# Minibinder mutations against a Burkholderia UspA domain protein

Target, a UspA domain protein from Burkholderia: MYSLILTALDGSPSSEFAFNEAFMIASLAKASLLAISVVERAASPVDPGLPFAEVDTGRPGPQVVARALERARNICATYDVPCIARAVDSCGDGVAATIVRVAAEQGADLIVAGTRGTHGLHRHWLGSVAEQLMRTAGCPVLLVRLPAGLCGSTG

Starting binder, 66 residues: MILRLRLKDGKIYLSVDGKEFEAYSFSEVMKIMKENKLKKEKGNLTLSDWDKEKGEIIFELPVKRQ

In silico complex, binder last:
């Protein structure tokens, strides 16, 4: 009775907390973990010879995505949790729709997601991706909260 | 014995010996277990129920008294 747990990585603290929870659950359940990073048709960094561009798009760059996926692979390999970590092209479908599609295609039994993305909101418990996952996923969605005070600055 | 974990809105609810606890992560659940003289038993964590209408998920974790 093995299951597949899907989690999404975008380099944010919220996604890192969600990955830690997905990893813990997979270990406890003897399940496989599928970690994906949804890539929108964003171009590569402007020029490798120049300072990296600031995060003016609000999206993590290709290098951040690659590091997150590699870290996930390394952690799972170290603790003997079966894991696939890969980037997935949204193909213009939006992040949540892409996650739901991959979950259905791969037969995921649980989606583990952060409650918020990298956007700093004043008072919100649920980001738009998480809300859409809860509404549209064909399997249970576990939302992982960030510790208090990480949703935005108090000043 | 089986520890039931009810997950809703980013919180995990559990009861040990009639006392109610809340946690925000499985790491915190493990701490609550240790503080209450429970340890993980052989067997797997399982997803036993999904109430889509309420947005609740029930996990069951095999545990034993220390």

The site spanned a target helix carrying E21, M24, I25, L28 and A29, and a largely nonpolar stretch through P140 and L142, with R145 just beyond. Binder F26 and L45 lay against the helix, while binder L7, L47, W50 and I57 covered the stretch from G138 to L142.

All structures and outcomes here were computed, and none was tested by experiment. Each trial mutated the template, meaning the best design up to that point, and was compared with it.

## 1. L47->E

Binder L47, in strand 5, rested on target P140. With glutamate there, predicted affinity was lower, and the template was kept. The variant could not be placed reliably on the target, probably because a charged group is costly to bury against a nonpolar proline ring.

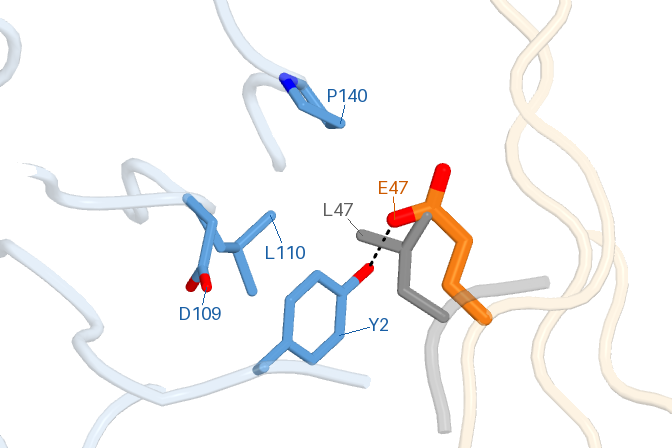
L47->E near target D109, L110 and P140, with the old side chain gray, the new one orange and target residues blue. Throughout, dashed lines are the polar contacts of just the one model drawn; the text counts only contacts that most of the models share.

## 2. K52->Y

K52, in a binder loop, only grazed target A137. The tyrosine variant came out far behind in the prediction and was dropped. Its position on the target was uncertain. So light a contact does not explain the loss, though the lysine's charge or flexibility may have mattered.

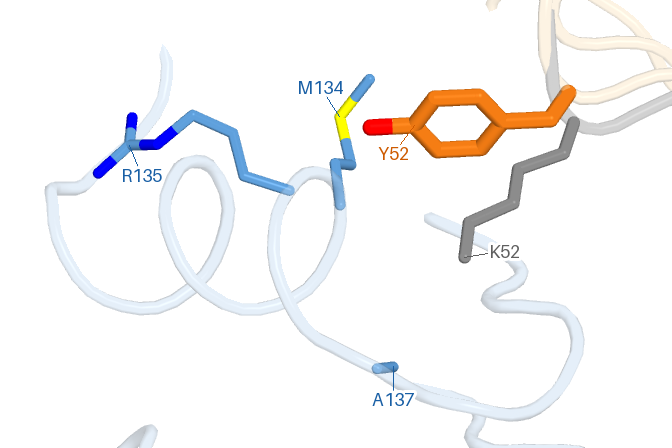
K52->Y beside target M134, R135 and A137.

## 3. L7->F

In binder strand 1, L7 packed against target L142. Phenylalanine gave a higher predicted affinity, and this design became the template. F7 met the same leucine, and its broad ring probably covered that nonpolar side chain more fully.

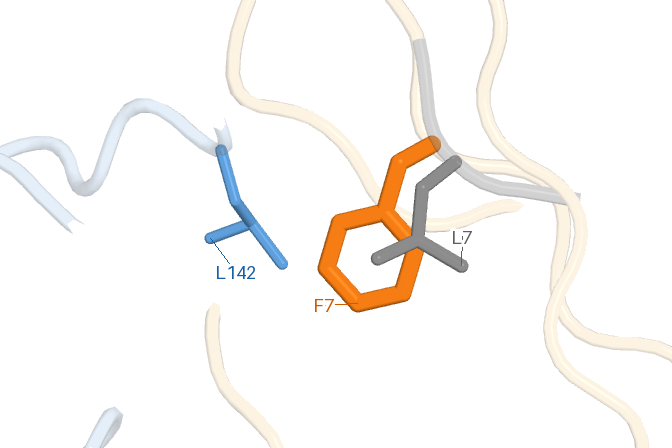
L7->F against target L142.

## 4. E22->R

Binder E22, in strand 3, had no stable contact with the target. Predicted affinity was much lower with arginine, so the mutation was discarded. No dependable complex emerged, and the contacts offer no explanation. Reversing the charge might have disturbed the binder's own fold or its longer-range electrostatics.

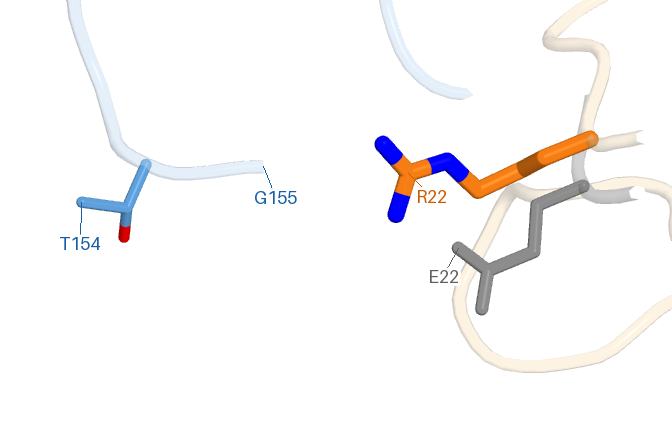
E22->R with target T154 and G155.

## 5. D9->N + L45->Y + F59->Y

Binder loop residue D9 brushed target R145, and F59 in strand 6 lay on target L142. L45, in another binder loop, nestled against target I25, L28 and A29 and made a backbone-to-backbone hydrogen bond with L28.

The combination fell far behind in the prediction and was set aside. Its binding mode was unresolved. Tyrosines may have crowded the nonpolar contacts or buried unpaired hydroxyls, but the loss cannot be assigned to any one mutation.

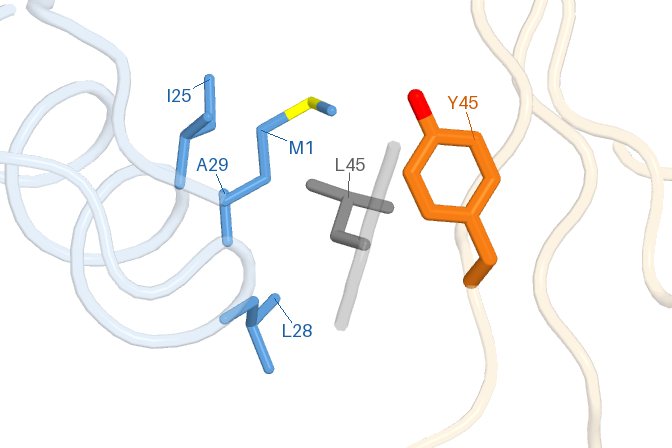
L45->Y near target I25, L28 and A29, with the variant laid onto the earlier design's pose.

## 6. L45->D + I57->H + F59->V

Binder L45 sat on the target helix, while in strand 6 I57 touched target P140 and L142, and F59 touched L142. Predicted affinity was far lower, and the template stood. The variant found no reliable placement. Making two hydrophobic side chains polar and shrinking another probably removed much of the nonpolar packing.

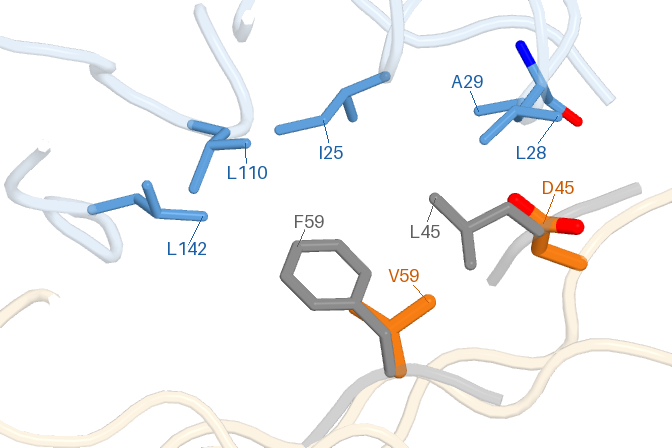
L45->D + F59->V near target I25, L28, A29, L110 and L142, with the variant overlaid on the earlier design's pose.

## 7. Y24->L

Binder loop residue Y24 leaned on target R145. Leucine left the design well behind in the prediction and was not retained. L24 only skimmed target F17, and binder W50 lost contact with target G138. An aromatic ring can lie along an arginine side chain, and leucine probably could not supply that flat surface.

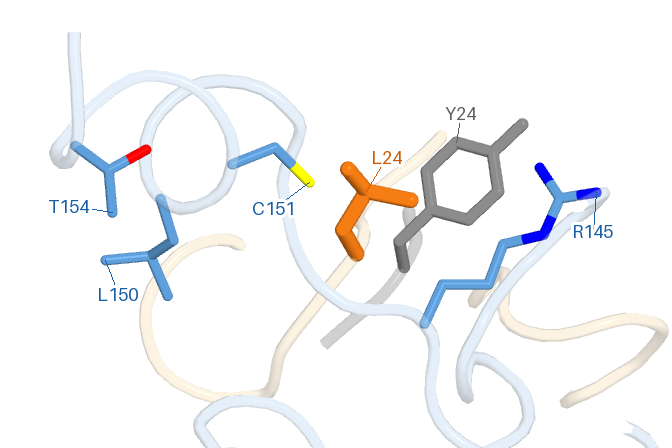
Y24->L near target R145, L150, C151 and T154.

## 8. G10->F

G10, in a binder loop, made only glancing contact with target L143 and R145. The phenylalanine variant came out ahead in the prediction and took over as the template.

F10 packed against target T115, L143 and R145, apparently filling space that glycine had left empty. Binder Y24 no longer lay on R145, which suggests that the new ring had taken over its role.

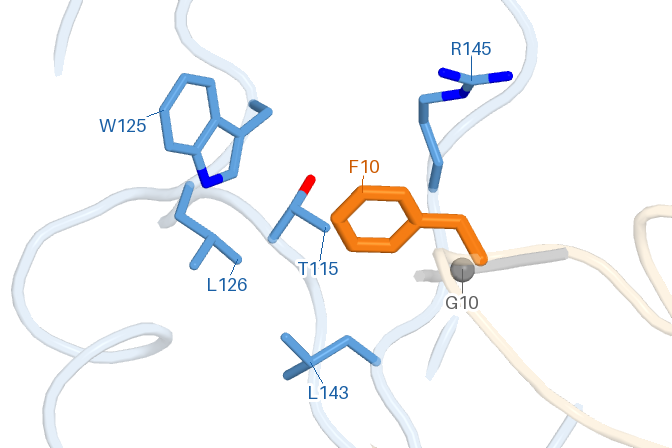
G10->F among target T115, W125, L126, L143 and R145.

## 9. L45->F + L47->Y + F59->I

Binder L45 contacted target I25, L28 and A29, binder L47 contacted P140, and binder F59 now reached both L110 and L142. These substitutions together gave a much lower predicted affinity and were rejected. The complex could not be modelled with confidence. All the new side chains were largely hydrophobic, so a mismatch of shape is plausible, though its location is unknown.

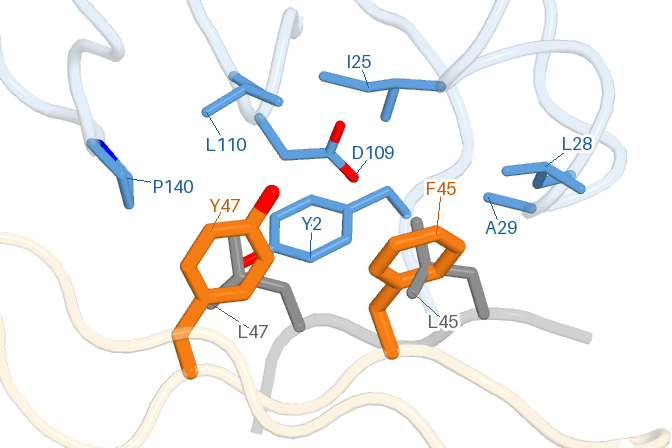
L45->F + L47->Y near target I25, L28, A29, L110 and P140.

## 10. S25->T + M30->L + T46->Q

Binder loop residue S25 lightly touched target F17 and E21. M30, in the binder's helix, packed on target L28, and T46 in strand 5 grazed target Y2. Predicted affinity was much higher, and all three mutations passed into the template.

T25 settled against F17 and E21, and binder L47 gained contact with target L110. L30 merely brushed target M24, and Q46 had no lasting target contact. Threonine's extra methyl group and a small shift in how the binder sat may both have helped, but no mutation was tested alone.

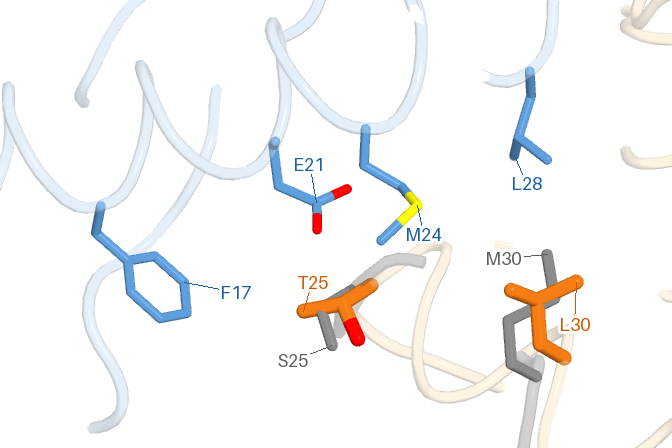
S25->T + M30->L beside target F17, E21, M24 and L28.

## 11. L45->W

Binder L45 was still tucked against target I25, L28 and A29, with its backbone bonded to L28. Tryptophan put the design far behind in the prediction, and leucine stayed. No trustworthy complex was obtained. The spot seems fitted to leucine's shape, and the bulky indole may have held the backbones too far apart to bond.

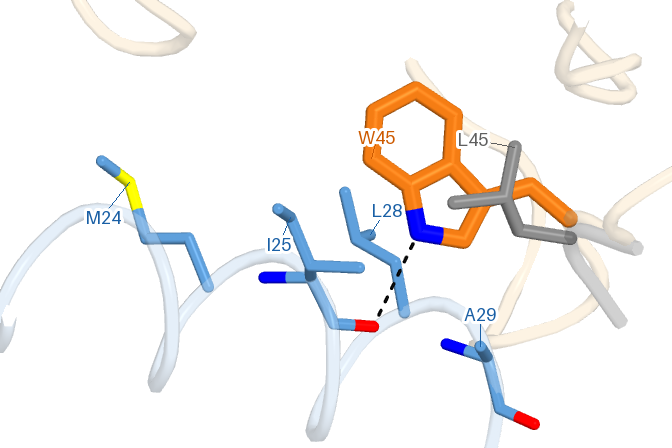
L45->W against target M24, I25, L28 and A29.

## 12. F10->G + L30->M + Q46->F

Binder F10 covered target T115, L143 and R145, binder L30 grazed M24, and Q46 had no steady partner on the target. With two reversions and a new phenylalanine, predicted affinity was far lower, leaving the template unchanged.

G10 hardly reached L143 and R145, M30 returned to target L28, and F46 found no stable contact. Target R145 regained packing from binder Y24 and a hydrogen bond from the backbone of binder D9. However, binder T25 came off target F17, and binder L47 and F59 came off target L110. Losing the F10 ring probably contributed, in line with trial 8, but the other mutations may share the cost.

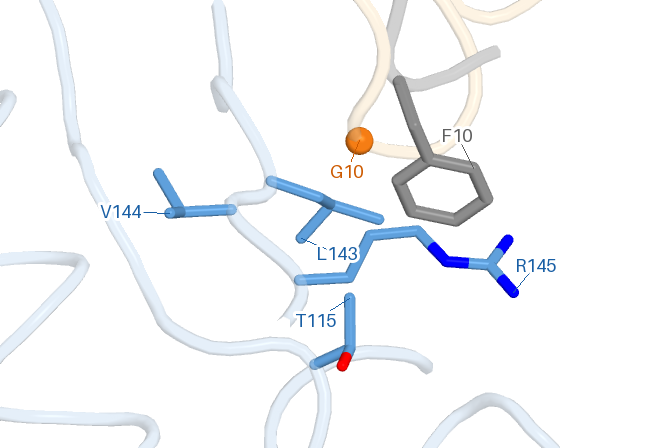
F10->G near target T115, L143, V144 and R145.

## 13. F7->L

Binder F7 lay on target L142. Restoring the original leucine lowered predicted affinity, so phenylalanine remained. L7 still touched L142, but binder F59 lost its packing on target L110 and L142. The ring at position 7 therefore seems to support F59 as well as meeting the target itself.

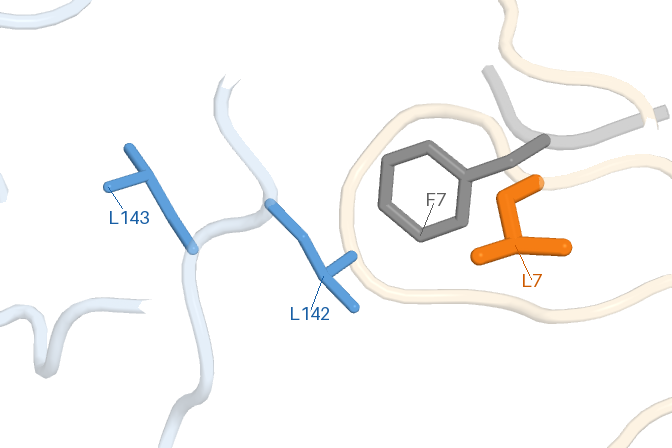
F7->L beside target L142 and L143.

## 14. K52->E

Binder K52 sat at the edge of the site, in faint contact with target M134, R135 and A137. The prediction placed the glutamate variant far behind, and it was not adopted. E52 formed no persistent contact, even with the oppositely charged R135 nearby. Since tyrosine also fared poorly, lysine itself seemed to matter, for reasons the contacts do not reveal.

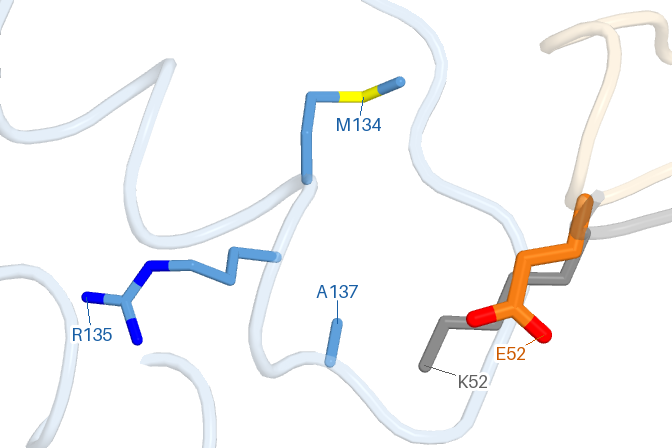
K52->E near target M134, R135 and A137.

## 15. L45->V + Q46->L + I57->L

Binder L45 packed on the target helix, its neighbor Q46 had no regular target contact, and binder I57 bridged target P140 and L142. Predicted affinity was much lower, and none of these mutations was kept. Where the variant would sit was unclear. The swaps at 45 and 57 preserved hydrophobicity but altered branching, which may have spoiled a close fit at either place.

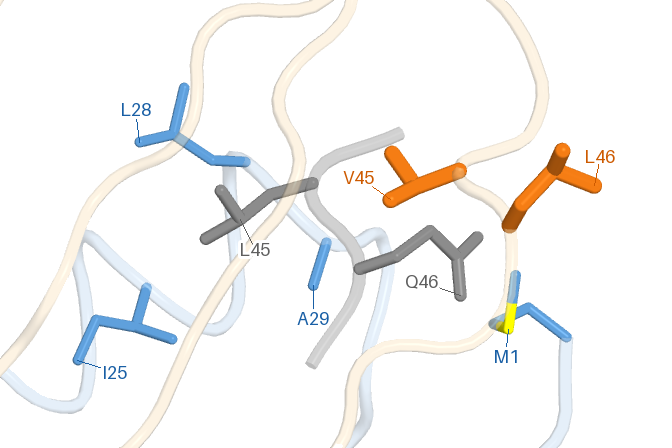
L45->V + Q46->L near target M1, I25, L28 and A29, with the variant placed on the earlier design's pose.

## 16. T25->S + N36->S + I57->L

Binder T25 rested on target F17 and E21, and binder I57 on P140 and L142. N36, in the binder's helix, had no consistent target contact. This variant came out a long way behind in the prediction, and the template held.

S25 kept F17 but not E21, L57 kept L142 but not P140, and S36 stayed off the target. Binder L30 packed on target M24, while binder L47 lost target L110 and binder W50 lost G138. The β-branched threonine and isoleucine may have fitted better, though the effects cannot be separated.

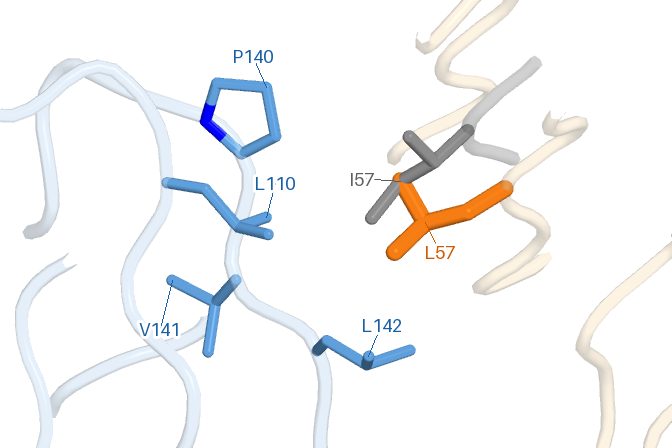
I57->L near target L110, P140, V141 and L142.

## 17. L45->V

Here the only change was at binder L45, the contact for target I25, L28 and A29. Valine gave a far lower predicted affinity and was discarded. The variant had no well-defined placement, showing that this mutation alone could produce a loss like that of trial 15. Valine was probably too short where tryptophan had been too large.

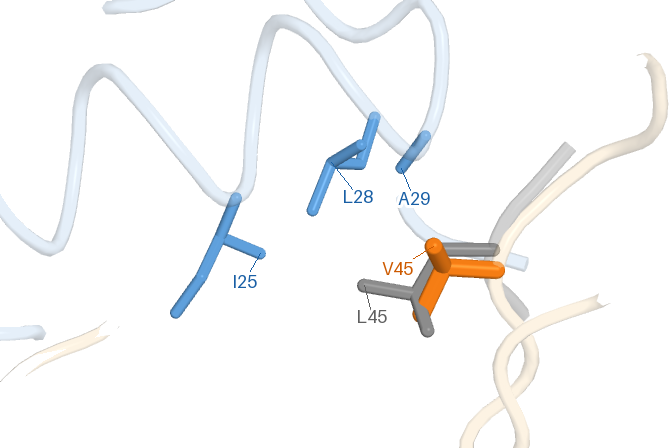
L45->V beside target I25, L28 and A29.

## 18. F7->Y

The ring of binder F7 packed against target L142. With tyrosine, predicted affinity was about the same, and the template was retained. Y7 preserved the packing and added a hydrogen bond to the backbone of target L143. That bond may only have repaid the cost of taking the hydroxyl out of water.

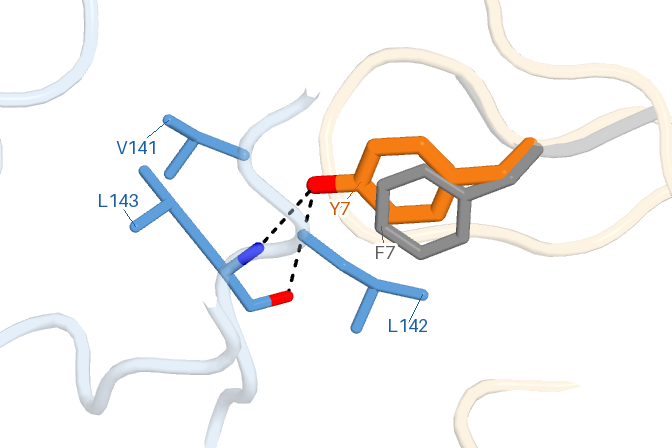
F7->Y alongside target V141, L142 and L143.

## The final design

The best design came from trial 10 and carried L7->F + G10->F + S25->T + M30->L + T46->Q. Its predicted affinity was much higher than that of the starting binder, and its interface was modelled with confidence.

Final sequence: MILRLRFKDFKIYLSVDGKEFEAYTFSEVLKIMKENKLKKEKGNLQLSDWDKEKGEIIFELPVKRQ

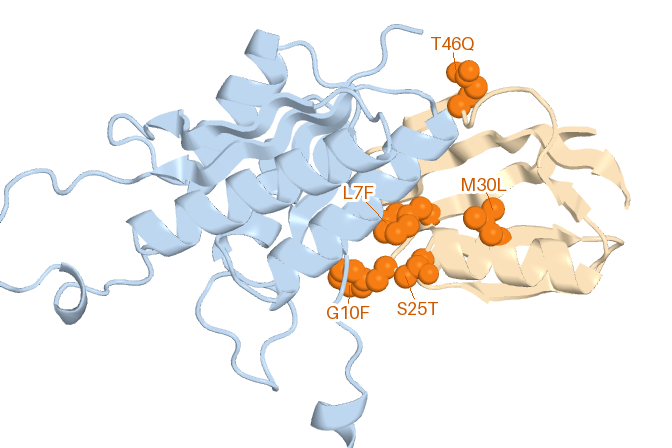
The whole final complex, with the target pale blue, the binder pale orange and side chains that differ from the start as orange spheres.

## What this target wants from a binder

The predictions favored closely fitted nonpolar side chains across both parts of the site. Against target I25, L28 and A29, they favored leucine at binder position 45, with its backbone bonded to L28. Binder F26, hydrogen-bonded through its backbone to target E21, also lay on this helix, with K40 and N44 nearby, but these were never varied.

Around target L110, P140 and L142, the favored binder had phenylalanine or tyrosine at 7, alongside L47, W50, I57 and F59. W50 was untested, and I57 and F59 were changed only in combinations. Phenylalanine was preferred to glycine at binder position 10, facing target T115, L143 and R145. Binder T25, L30 and Q46 were favored as a set.

The predictions argued against a larger or smaller side chain at binder position 45, a negative charge at 47, and leucine in place of Y24, at least while 10 was glycine. They also favored keeping binder E22 and K52, whose replacement was costly despite little or no direct contact with the target.